# Engineering a nanobody against a Sphingobacteriaceae response regulatory domain

Target, from a response regulatory domain-containing protein: MQKISILAVGTNEKIMATILRLINQNPQWQGDIALSSETARALLLSANYNLILLGSGSDESKIRLILKDLGQNIPVVLHYGGGSGLLLCEINEALKPSSI

Starting nanobody: QVQLVESGGGLVQAGGSLRLSCAVSGRIFVIRATGWFRQAPGKEREFVATISVSDGSTLYADSVKGRFTISRDTAKNMVFLQMNSLKIEDTALYYCAVALLGSSSSGTDPDGYFYWGQGTQVTVSS

Here is the predicted structure of the unmutated complex.
Amino acid sequence: MQKISILAVGTNEKIMATILRLINQNPQWQGDIALSSETARALLLSANYNLILLGSGSDESKIRLILKDLGQNIPVVLHYGGGSGLLLCEINEALKPSSI
Amino acid sequence: QVQLVESGGGLVQAGGSLRLSCAVSGRIFVIRATGWFRQAPGKEREFVATISVSDGSTLYADSVKGRFTISRDTAKNMVFLQMNSLKIEDTALYYCAVALLGSSSSGTDPDGYFYWGQGTQVTVSS
């Protein structure tokens, strides 16, 4: 079964570890973490992602520029707070075909 | 994703030696350091040793310094913990874990490690 691959980018290590755990608890999802835009670029070159999640400390404009440079059209979700329920809803909404 | 599999645990008499292995796979280019942690029953997970990917530098907990040696085989993507002069208080579940590029943590805090193995049990008997 092919999992939905989510790249989460942010600089707060505790928040990012929590996000990774929540993503990986879903058997249909698979998460990777980047603690910098540079690592995010390297991961985007090495793997295919269905969604980019931007959290605390991320640089949205730089991530969007990286996507443009790589010719990748991946949905970007901003998650700047809220509980796990909000995060899961944001991810599910961004992955819906009709919302794109 | 990075996957970690520990092996080499077992029962050993005090004063003896044991070598733990950690096989690392997946997107290993994101790894800044690989470390060993341990957890005894009723206690919190504690730092044992870590080795940096960039320069091979190591750091040890005071309780194991001089007795334990962390090392790596970069060709095989393996990290090892050689444990000599084992004591009863070394009995614990031993985990390997990885810290990611961009981490600012000291390397000794388990909260700075993002991917963990399932653990291998080490039991030291008198």

The target site has a hydrophobic centre around Ala17, Leu20, Ile33 and Leu35, charged residues at Glu13, Lys14 and Asp32, and a helical patch around Leu43. The nanobody's CDR1 loop covers that patch, while CDR3 covers the centre and reaches target Glu13 and Lys14. Numbering is sequential along each chain, without an antibody scheme.

All structures and outcomes here come from computation rather than measurement. Each variant is compared with its parent, the best design so far, and all substitutions are in the nanobody.

## Variant 1

Phe29Ser removes a CDR1 ring that rests on target Ala42, Leu43 and Ser46. Ala33Asp changes a residue with no steady contact, and Ser104Gly one whose backbone hydrogen-bonds to target Glu13. The combination is predicted to weaken binding. No reliable pose emerges, perhaps because serine cannot cover the helix as phenylalanine does.

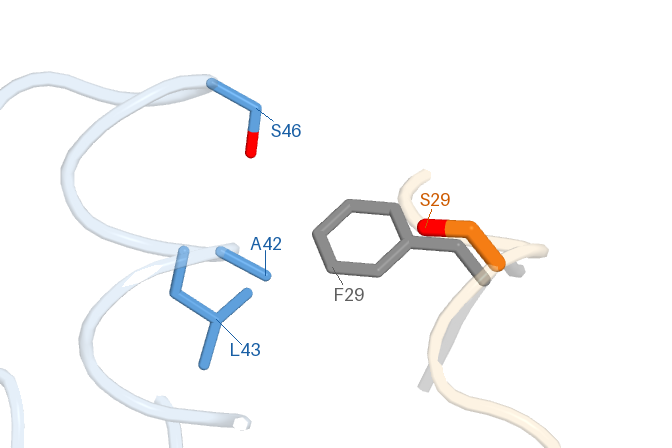
Phe29Ser beside target Ala42, Leu43 and Ser46, with the old side chain gray, the new one orange and target residues blue. Here and below, any dashes link polar atoms that lie close in one sampled model; the description keeps to bonds found in a majority of the models.

## Variant 2

Arg27Tyr gives up a CDR1 salt bridge to target Asp32. Phe114Val shrinks a CDR3 side chain lying against target Glu13, Met16, Ala17, Ile33 and Leu35. This variant is a better predicted binder and becomes the parent.

Tyr27 lies against target Asp32, Leu43, Ser46 and Ala47, while Val114 retains target Glu13, Ala17 and Ile33. Nanobody Val30, Leu100 and Ser103 gain packing against target Thr39, Leu35 and Glu13, respectively. The broad ring and smaller valine may together let both loops settle closer.

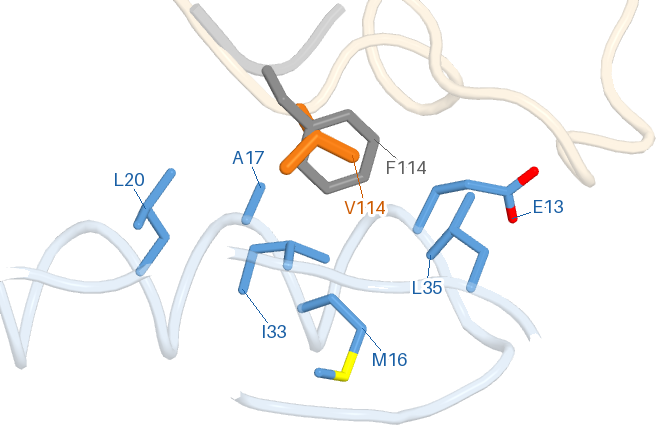
Phe114Val among target Glu13, Met16, Ala17, Ile33 and Leu35.

## Variant 3

In CDR3, Ala99Lys adds charge at a position without steady contact, and Gly102Ser adds a side chain where glycine grazes target Leu35. The pair is predicted to be deleterious. The complex cannot be modelled confidently, so contacts offer no explanation.

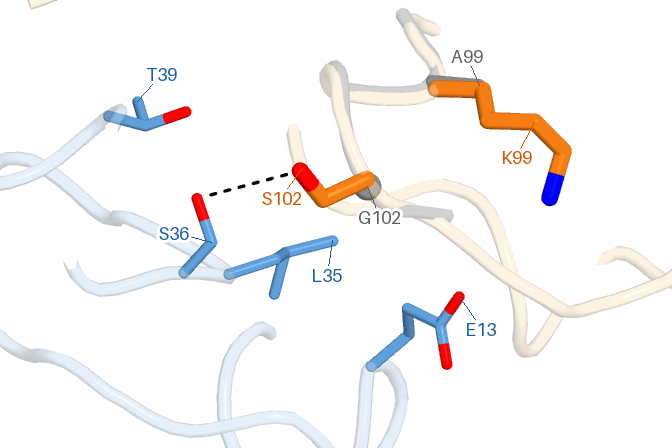
Gly102Ser and Ala99Lys near target Glu13, Leu35, Ser36 and Thr39.

## Variant 4

Gly102Trp adds bulk beside target Leu35, and Ser103Asn alters a hydrogen-bond partner of target Glu13. Tyr115Trp replaces a residue that touches target Leu20 and Ile33 and hydrogen-bonds to the latter's backbone. Predicted binding weakens greatly. No dependable pose remains, possibly because the large indole rings crowd CDR3.

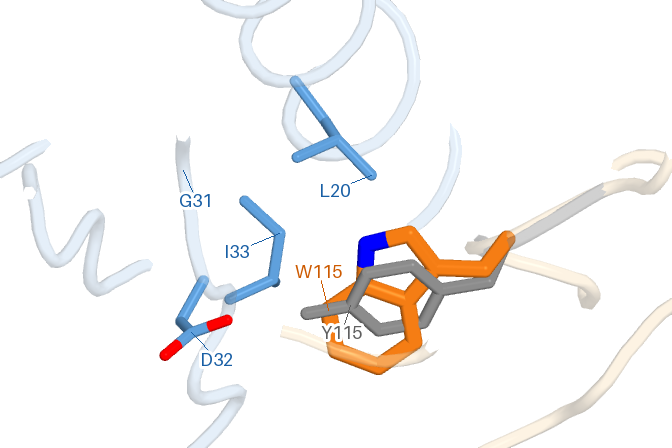
Tyr115Trp, overlaid on the parent's pose, near target Leu20 and Ile33.

## Variant 5

Phe29Arg replaces the ring on target Ala42, Leu43 and Ser46, while Val114Phe restores the original residue where valine meets target Glu13, Ala17 and Ile33. The result is a much poorer predicted binder, with no convincing placement. Charged arginine probably suits the largely nonpolar patch badly, although the added bulk at 114 may contribute.

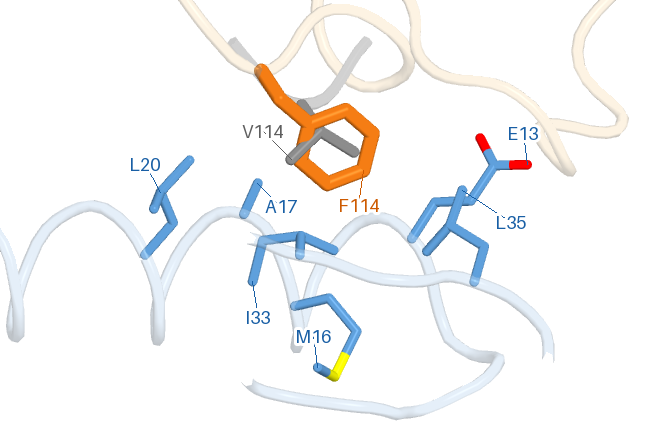
Val114Phe among target Glu13, Met16, Ala17, Ile33 and Leu35.

## Variant 6

Tyr27Asn removes the ring contacting target Asp32, Leu43, Ser46 and Ala47. Val30Thr puts a hydroxyl where valine touches target Thr39 and Leu43. Together they are predicted to be damaging, and the pose is uncertain. Both make CDR1 more polar, plausibly reducing its hydrophobic cover of target Leu43.

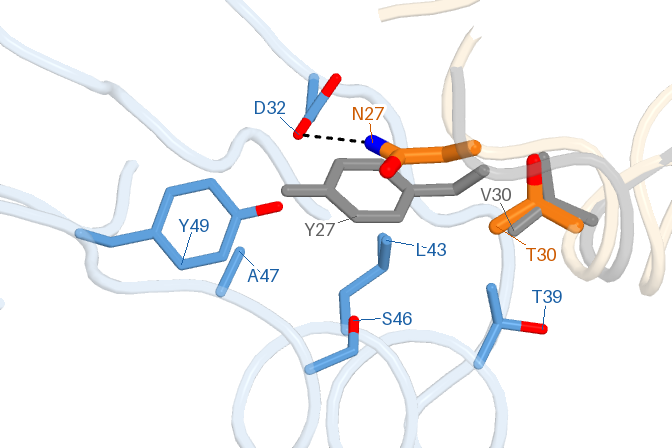
Tyr27Asn and Val30Thr near target Asp32, Thr39, Leu43 and Ser46.

## Variant 7

Leu100Ile moves the branch point of a side chain resting on target Ile33 and Leu35. Ser104Tyr enlarges the residue whose backbone bonds to target Glu13. The pair is predicted to weaken binding sharply. No reliable pose results; altered shape at either position could disturb the loop's fit.

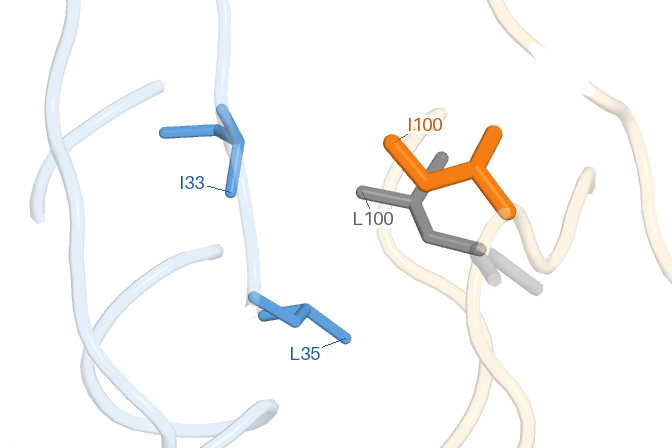
Leu100Ile, overlaid on the parent's pose, beside target Ile33 and Leu35.

## Variant 8

Tyr27Arg returns arginine in place of the ring spanning target Asp32 and the helical patch. Leu101Val shortens a residue that only brushes target Leu35 and Thr39. This is a poorer predicted binder, without a settled pose. Lost aromatic packing is a plausible cause, though it is not isolated.

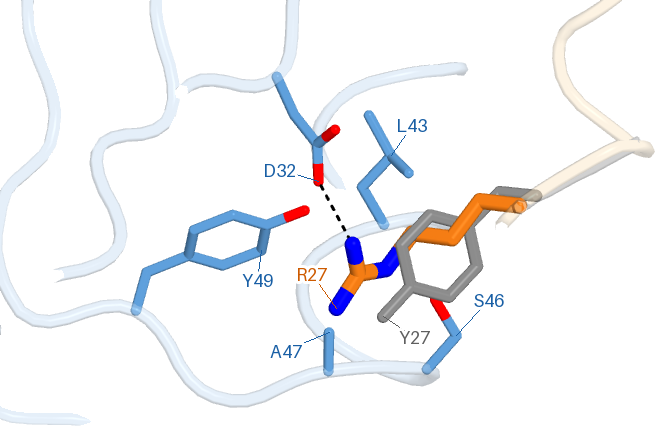
Tyr27Arg near target Asp32, Leu43, Ser46 and Ala47.

## Variant 9

Val30Thr again alters the contact with target Thr39 and Leu43, now alongside Ser104Asp at the backbone bond to target Glu13. The substitutions are predicted to be neutral, and the parent is retained.

Both sets of contacts persist, probably because threonine resembles valine in shape and a backbone bond does not require serine. This suggests that Tyr27Asn is the costlier change in variant 6.

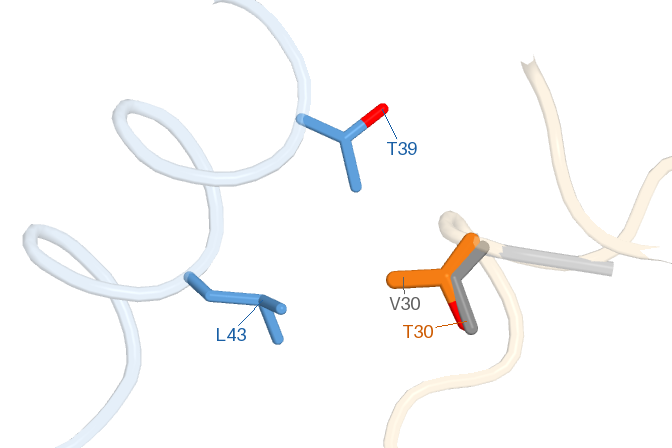
Val30Thr beside target Thr39 and Leu43.

## Variant 10

Phe29Tyr adds a hydroxyl to the ring on the helical patch, and Ser103Gly removes a side chain contacting target Glu13. Val114Pro constrains the backbone beside target Glu13, Ala17 and Ile33. The set is predicted to be severely damaging. With no trustworthy pose, hydroxyl burial and loop distortion are both possible explanations.

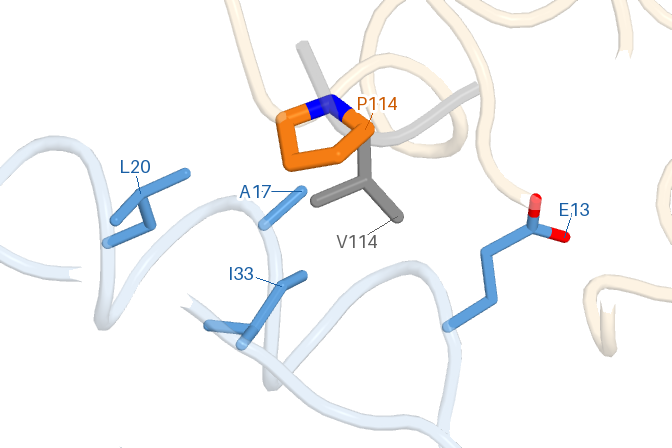
Val114Pro near target Glu13, Ala17, Leu20 and Ile33.

## Variant 11

Phe29Tyr adds a hydroxyl near target Ala42, Leu43 and Ser46, while Tyr115Phe removes one from the residue bonded to the backbone of target Ile33. Predicted binding is far weaker, and placement is unresolved. Hydroxyls are costly to bury without a partner, so this variant may add an unsatisfied one while losing a useful one.

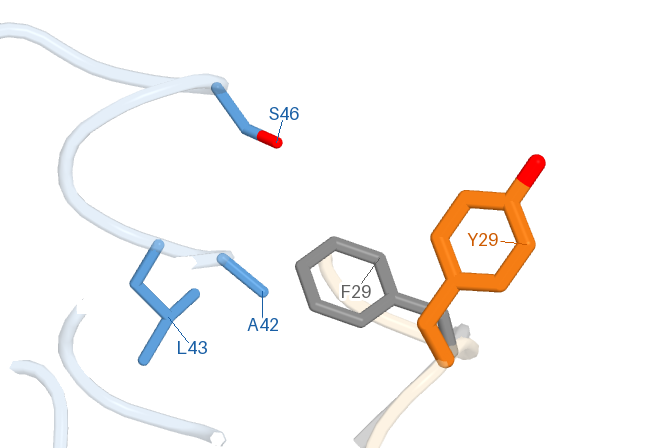
Phe29Tyr, overlaid on the parent's pose, beside target Ala42, Leu43 and Ser46.

## Variant 12

Ile28Thr and Ala99Lys change residues with no steady target contact. Ser103Gly removes a serine that touches and hydrogen-bonds to target Glu13. The combination is predicted to strengthen binding, and all three substitutions enter the parent.

Lys99 forms a salt bridge with target Glu13, and nanobody Ser105 gains a hydrogen bond to the same glutamate. Gly103 only skims target Glu13 and Leu35, and Thr28 has no steady contact. Since Lys99 also appears in variant 3, its value probably depends on its neighbours; glycine may let the loop rearrange around the carboxylate.

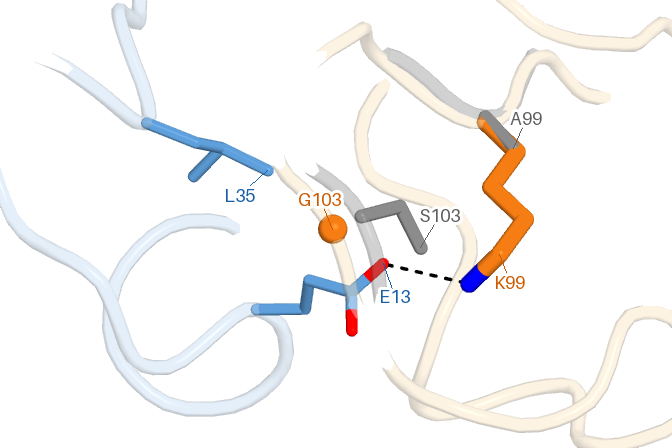
Ser103Gly and Ala99Lys near target Glu13 and Leu35.

## Variant 13

Gly102Ala adds a methyl where glycine grazes target Leu35. Ser105Asp replaces a residue that bonds to target Glu13 through both backbone and side chain. The pair is predicted to be strongly deleterious. No confident complex forms, plausibly because aspartate replaces a hydrogen-bond donor with a charge that repels glutamate.

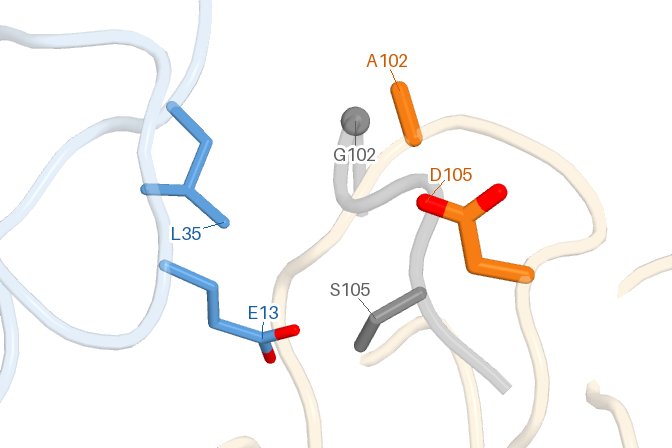
Ser105Asp and Gly102Ala near target Glu13 and Leu35.

## Variant 14

Leu100Asp puts charge where leucine covers target Ile33 and Leu35, and Tyr113Ala removes a ring in marginal contact with target Ala17. A far poorer predicted binder results, lacking a dependable pose. The cost of burying a carboxylate against hydrocarbon is a likely reason, though the lost ring may also support CDR3.

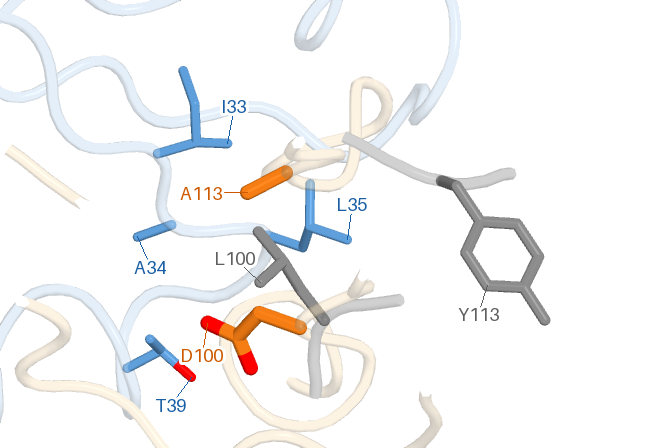
Leu100Asp and Tyr113Ala, overlaid on the parent's pose, near target Ile33 and Leu35.

## Variant 15

Phe29Tyr again modifies the ring on the helical patch, while Ser104Pro changes the backbone that bonds to target Glu13. These are predicted to weaken binding markedly, leaving the pose undefined. Proline has no amide hydrogen to donate, which may break that bond. Tyr29 is also suspect, having fared badly with each set of partners.

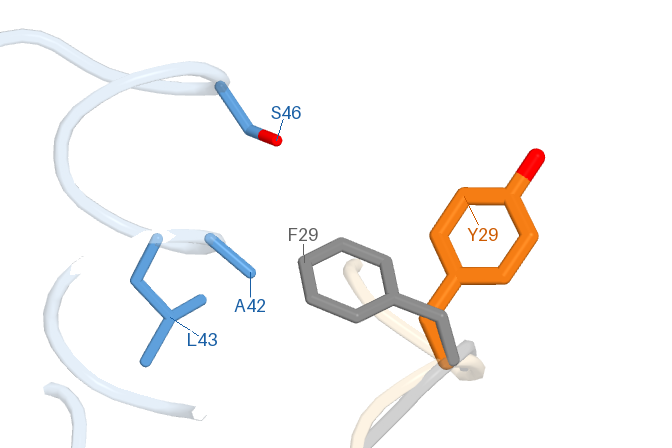
Phe29Tyr, overlaid on the parent's pose, near target Ala42, Leu43 and Ser46.

## Variant 16

Ser104Arg places a long cation at the backbone contact with target Glu13. Val114Phe enlarges the residue on target Ala17 and Ile33. The combination is predicted to be highly damaging.

Arg104 keeps the backbone bond, and Phe114 reaches target Glu13, Met16, Ala17, Leu20, Ile33 and Leu35. However, the pose shifts: nanobody Leu100 leaves target Leu35, and nanobody Asp111 loses its salt bridge to target Lys14. The ring may gain local contact at its neighbours' expense.

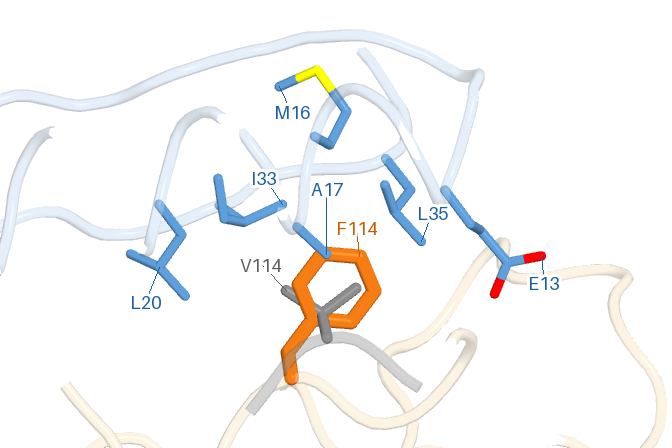
Val114Phe among target Glu13, Met16, Ala17, Leu20, Ile33 and Leu35.

## Variant 17

Ala33Asp adds charge at a nanobody position without steady contact, and Val114Ala trims the side chain on target Ala17 and Ile33. Binding is predicted to weaken.

Asp33 still has no steady partner, and Ala114 retains only target Ile33. Nanobody Leu100 loses target Leu35, while the salt bridge to target Lys14 passes from nanobody Asp111 to Asp109. Alanine may be too small to seat the loop as valine does.

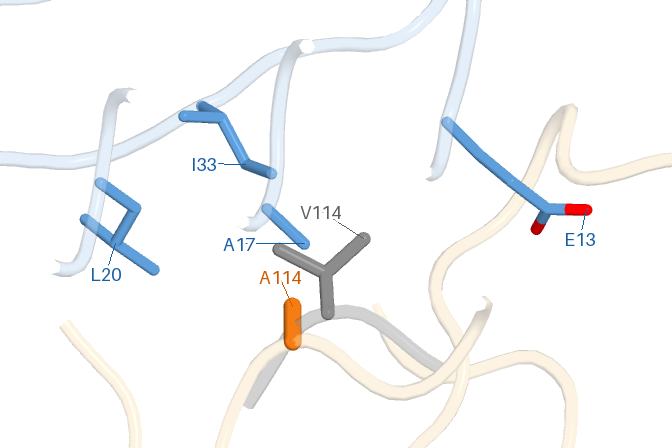
Val114Ala near target Glu13, Ala17, Leu20 and Ile33.

## Variant 18

Gly102Ser and Gly107Pro replace CDR3 glycines, the first grazing target Leu35 and the second without steady contact. The pair is predicted to be beneficial and is carried forward.

Ser102 now rests against target Leu35, while Pro107 gains no steady contact. Replacing flexible glycines may also reduce the cost of ordering the loop. Variant 3 likewise contains Lys99 and Ser102, so the differences at 28, 103 or 107 appear to matter.

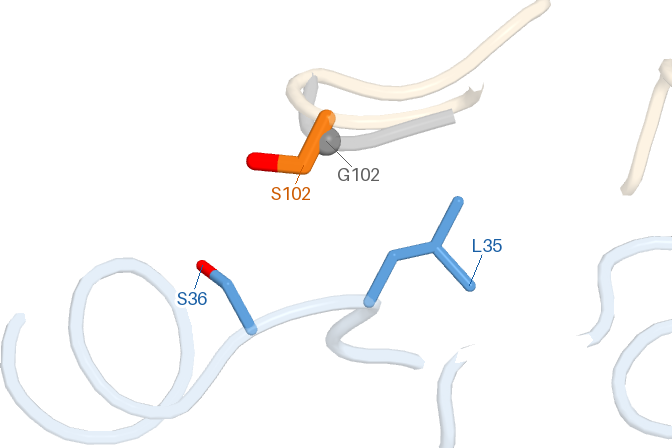
Gly102Ser beside target Leu35 and Ser36.

## Variant 19

Ser105His replaces a compact hydrogen-bond partner of target Glu13, and Val114Ser makes the residue on target Ala17 and Ile33 polar. Predicted binding weakens substantially, with no reliable pose. Histidine may crowd the glutamate, while serine probably covers the nonpolar surface poorly.

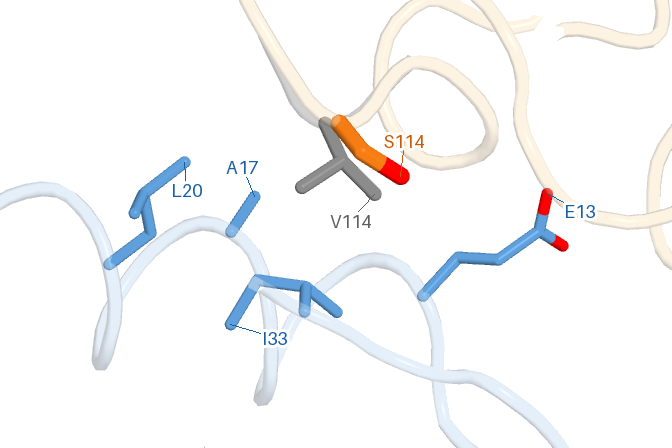
Val114Ser, overlaid on the parent's pose, near target Ala17, Leu20 and Ile33.

## The resulting design

Variant 18 is the best overall, carrying Arg27Tyr, Ile28Thr, Ala99Lys, Gly102Ser, Ser103Gly, Gly107Pro and Phe114Val. It is a far better predicted binder than the starting nanobody, although confidence in its modelled interface is only moderate.

Final sequence: QVQLVESGGGLVQAGGSLRLSCAVSGYTFVIRATGWFRQAPGKEREFVATISVSDGSTLYADSVKGRFTISRDTAKNMVFLQMNSLKIEDTALYYCAVKLLSGSSSPTDPDGYVYWGQGTQVTVSS

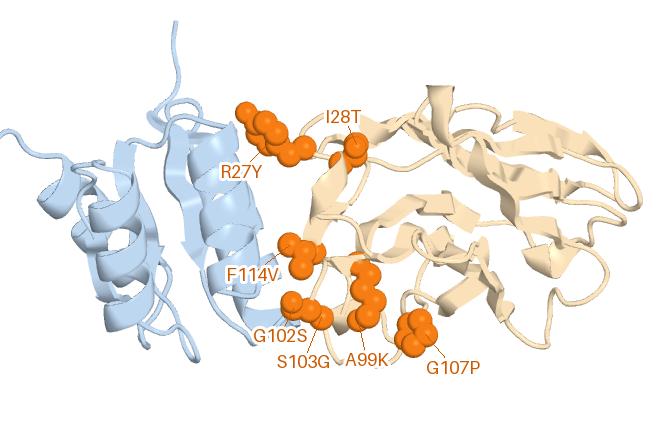
The final complex, with the target pale blue, the nanobody pale orange and side chains that differ from the start as orange spheres.

## What the target favors

Because substitutions arrive in groups, preferences at single positions remain inferences. In CDR1, the predictions favor aromatic Tyr27 and Phe29 around target Leu43, with valine or similarly shaped threonine at 30. In CDR3, they favor hydrophobic Leu100 on target Ile33 and Leu35, compact Val114 on target Ala17 and Ile33, and Tyr115 touching target Leu20 while bonding to the backbone of target Ile33.

The charged edge appears to call for complementary partners: nanobody Lys99, Ser105 and the backbone at 104 for target Glu13, and nanobody Asp111 for target Lys14. Loop context matters, since Lys99 and Ser102 are favored together in the design that also has Thr28, Gly103 and Pro107.

The predictions disfavor combinations that remove the ring at 27, add polarity at 29, or replace Leu100, Ser105 or Tyr115. They also disfavor those with bulky residues or proline at 104, and those that make position 114 larger, smaller, more rigid or more polar than valine.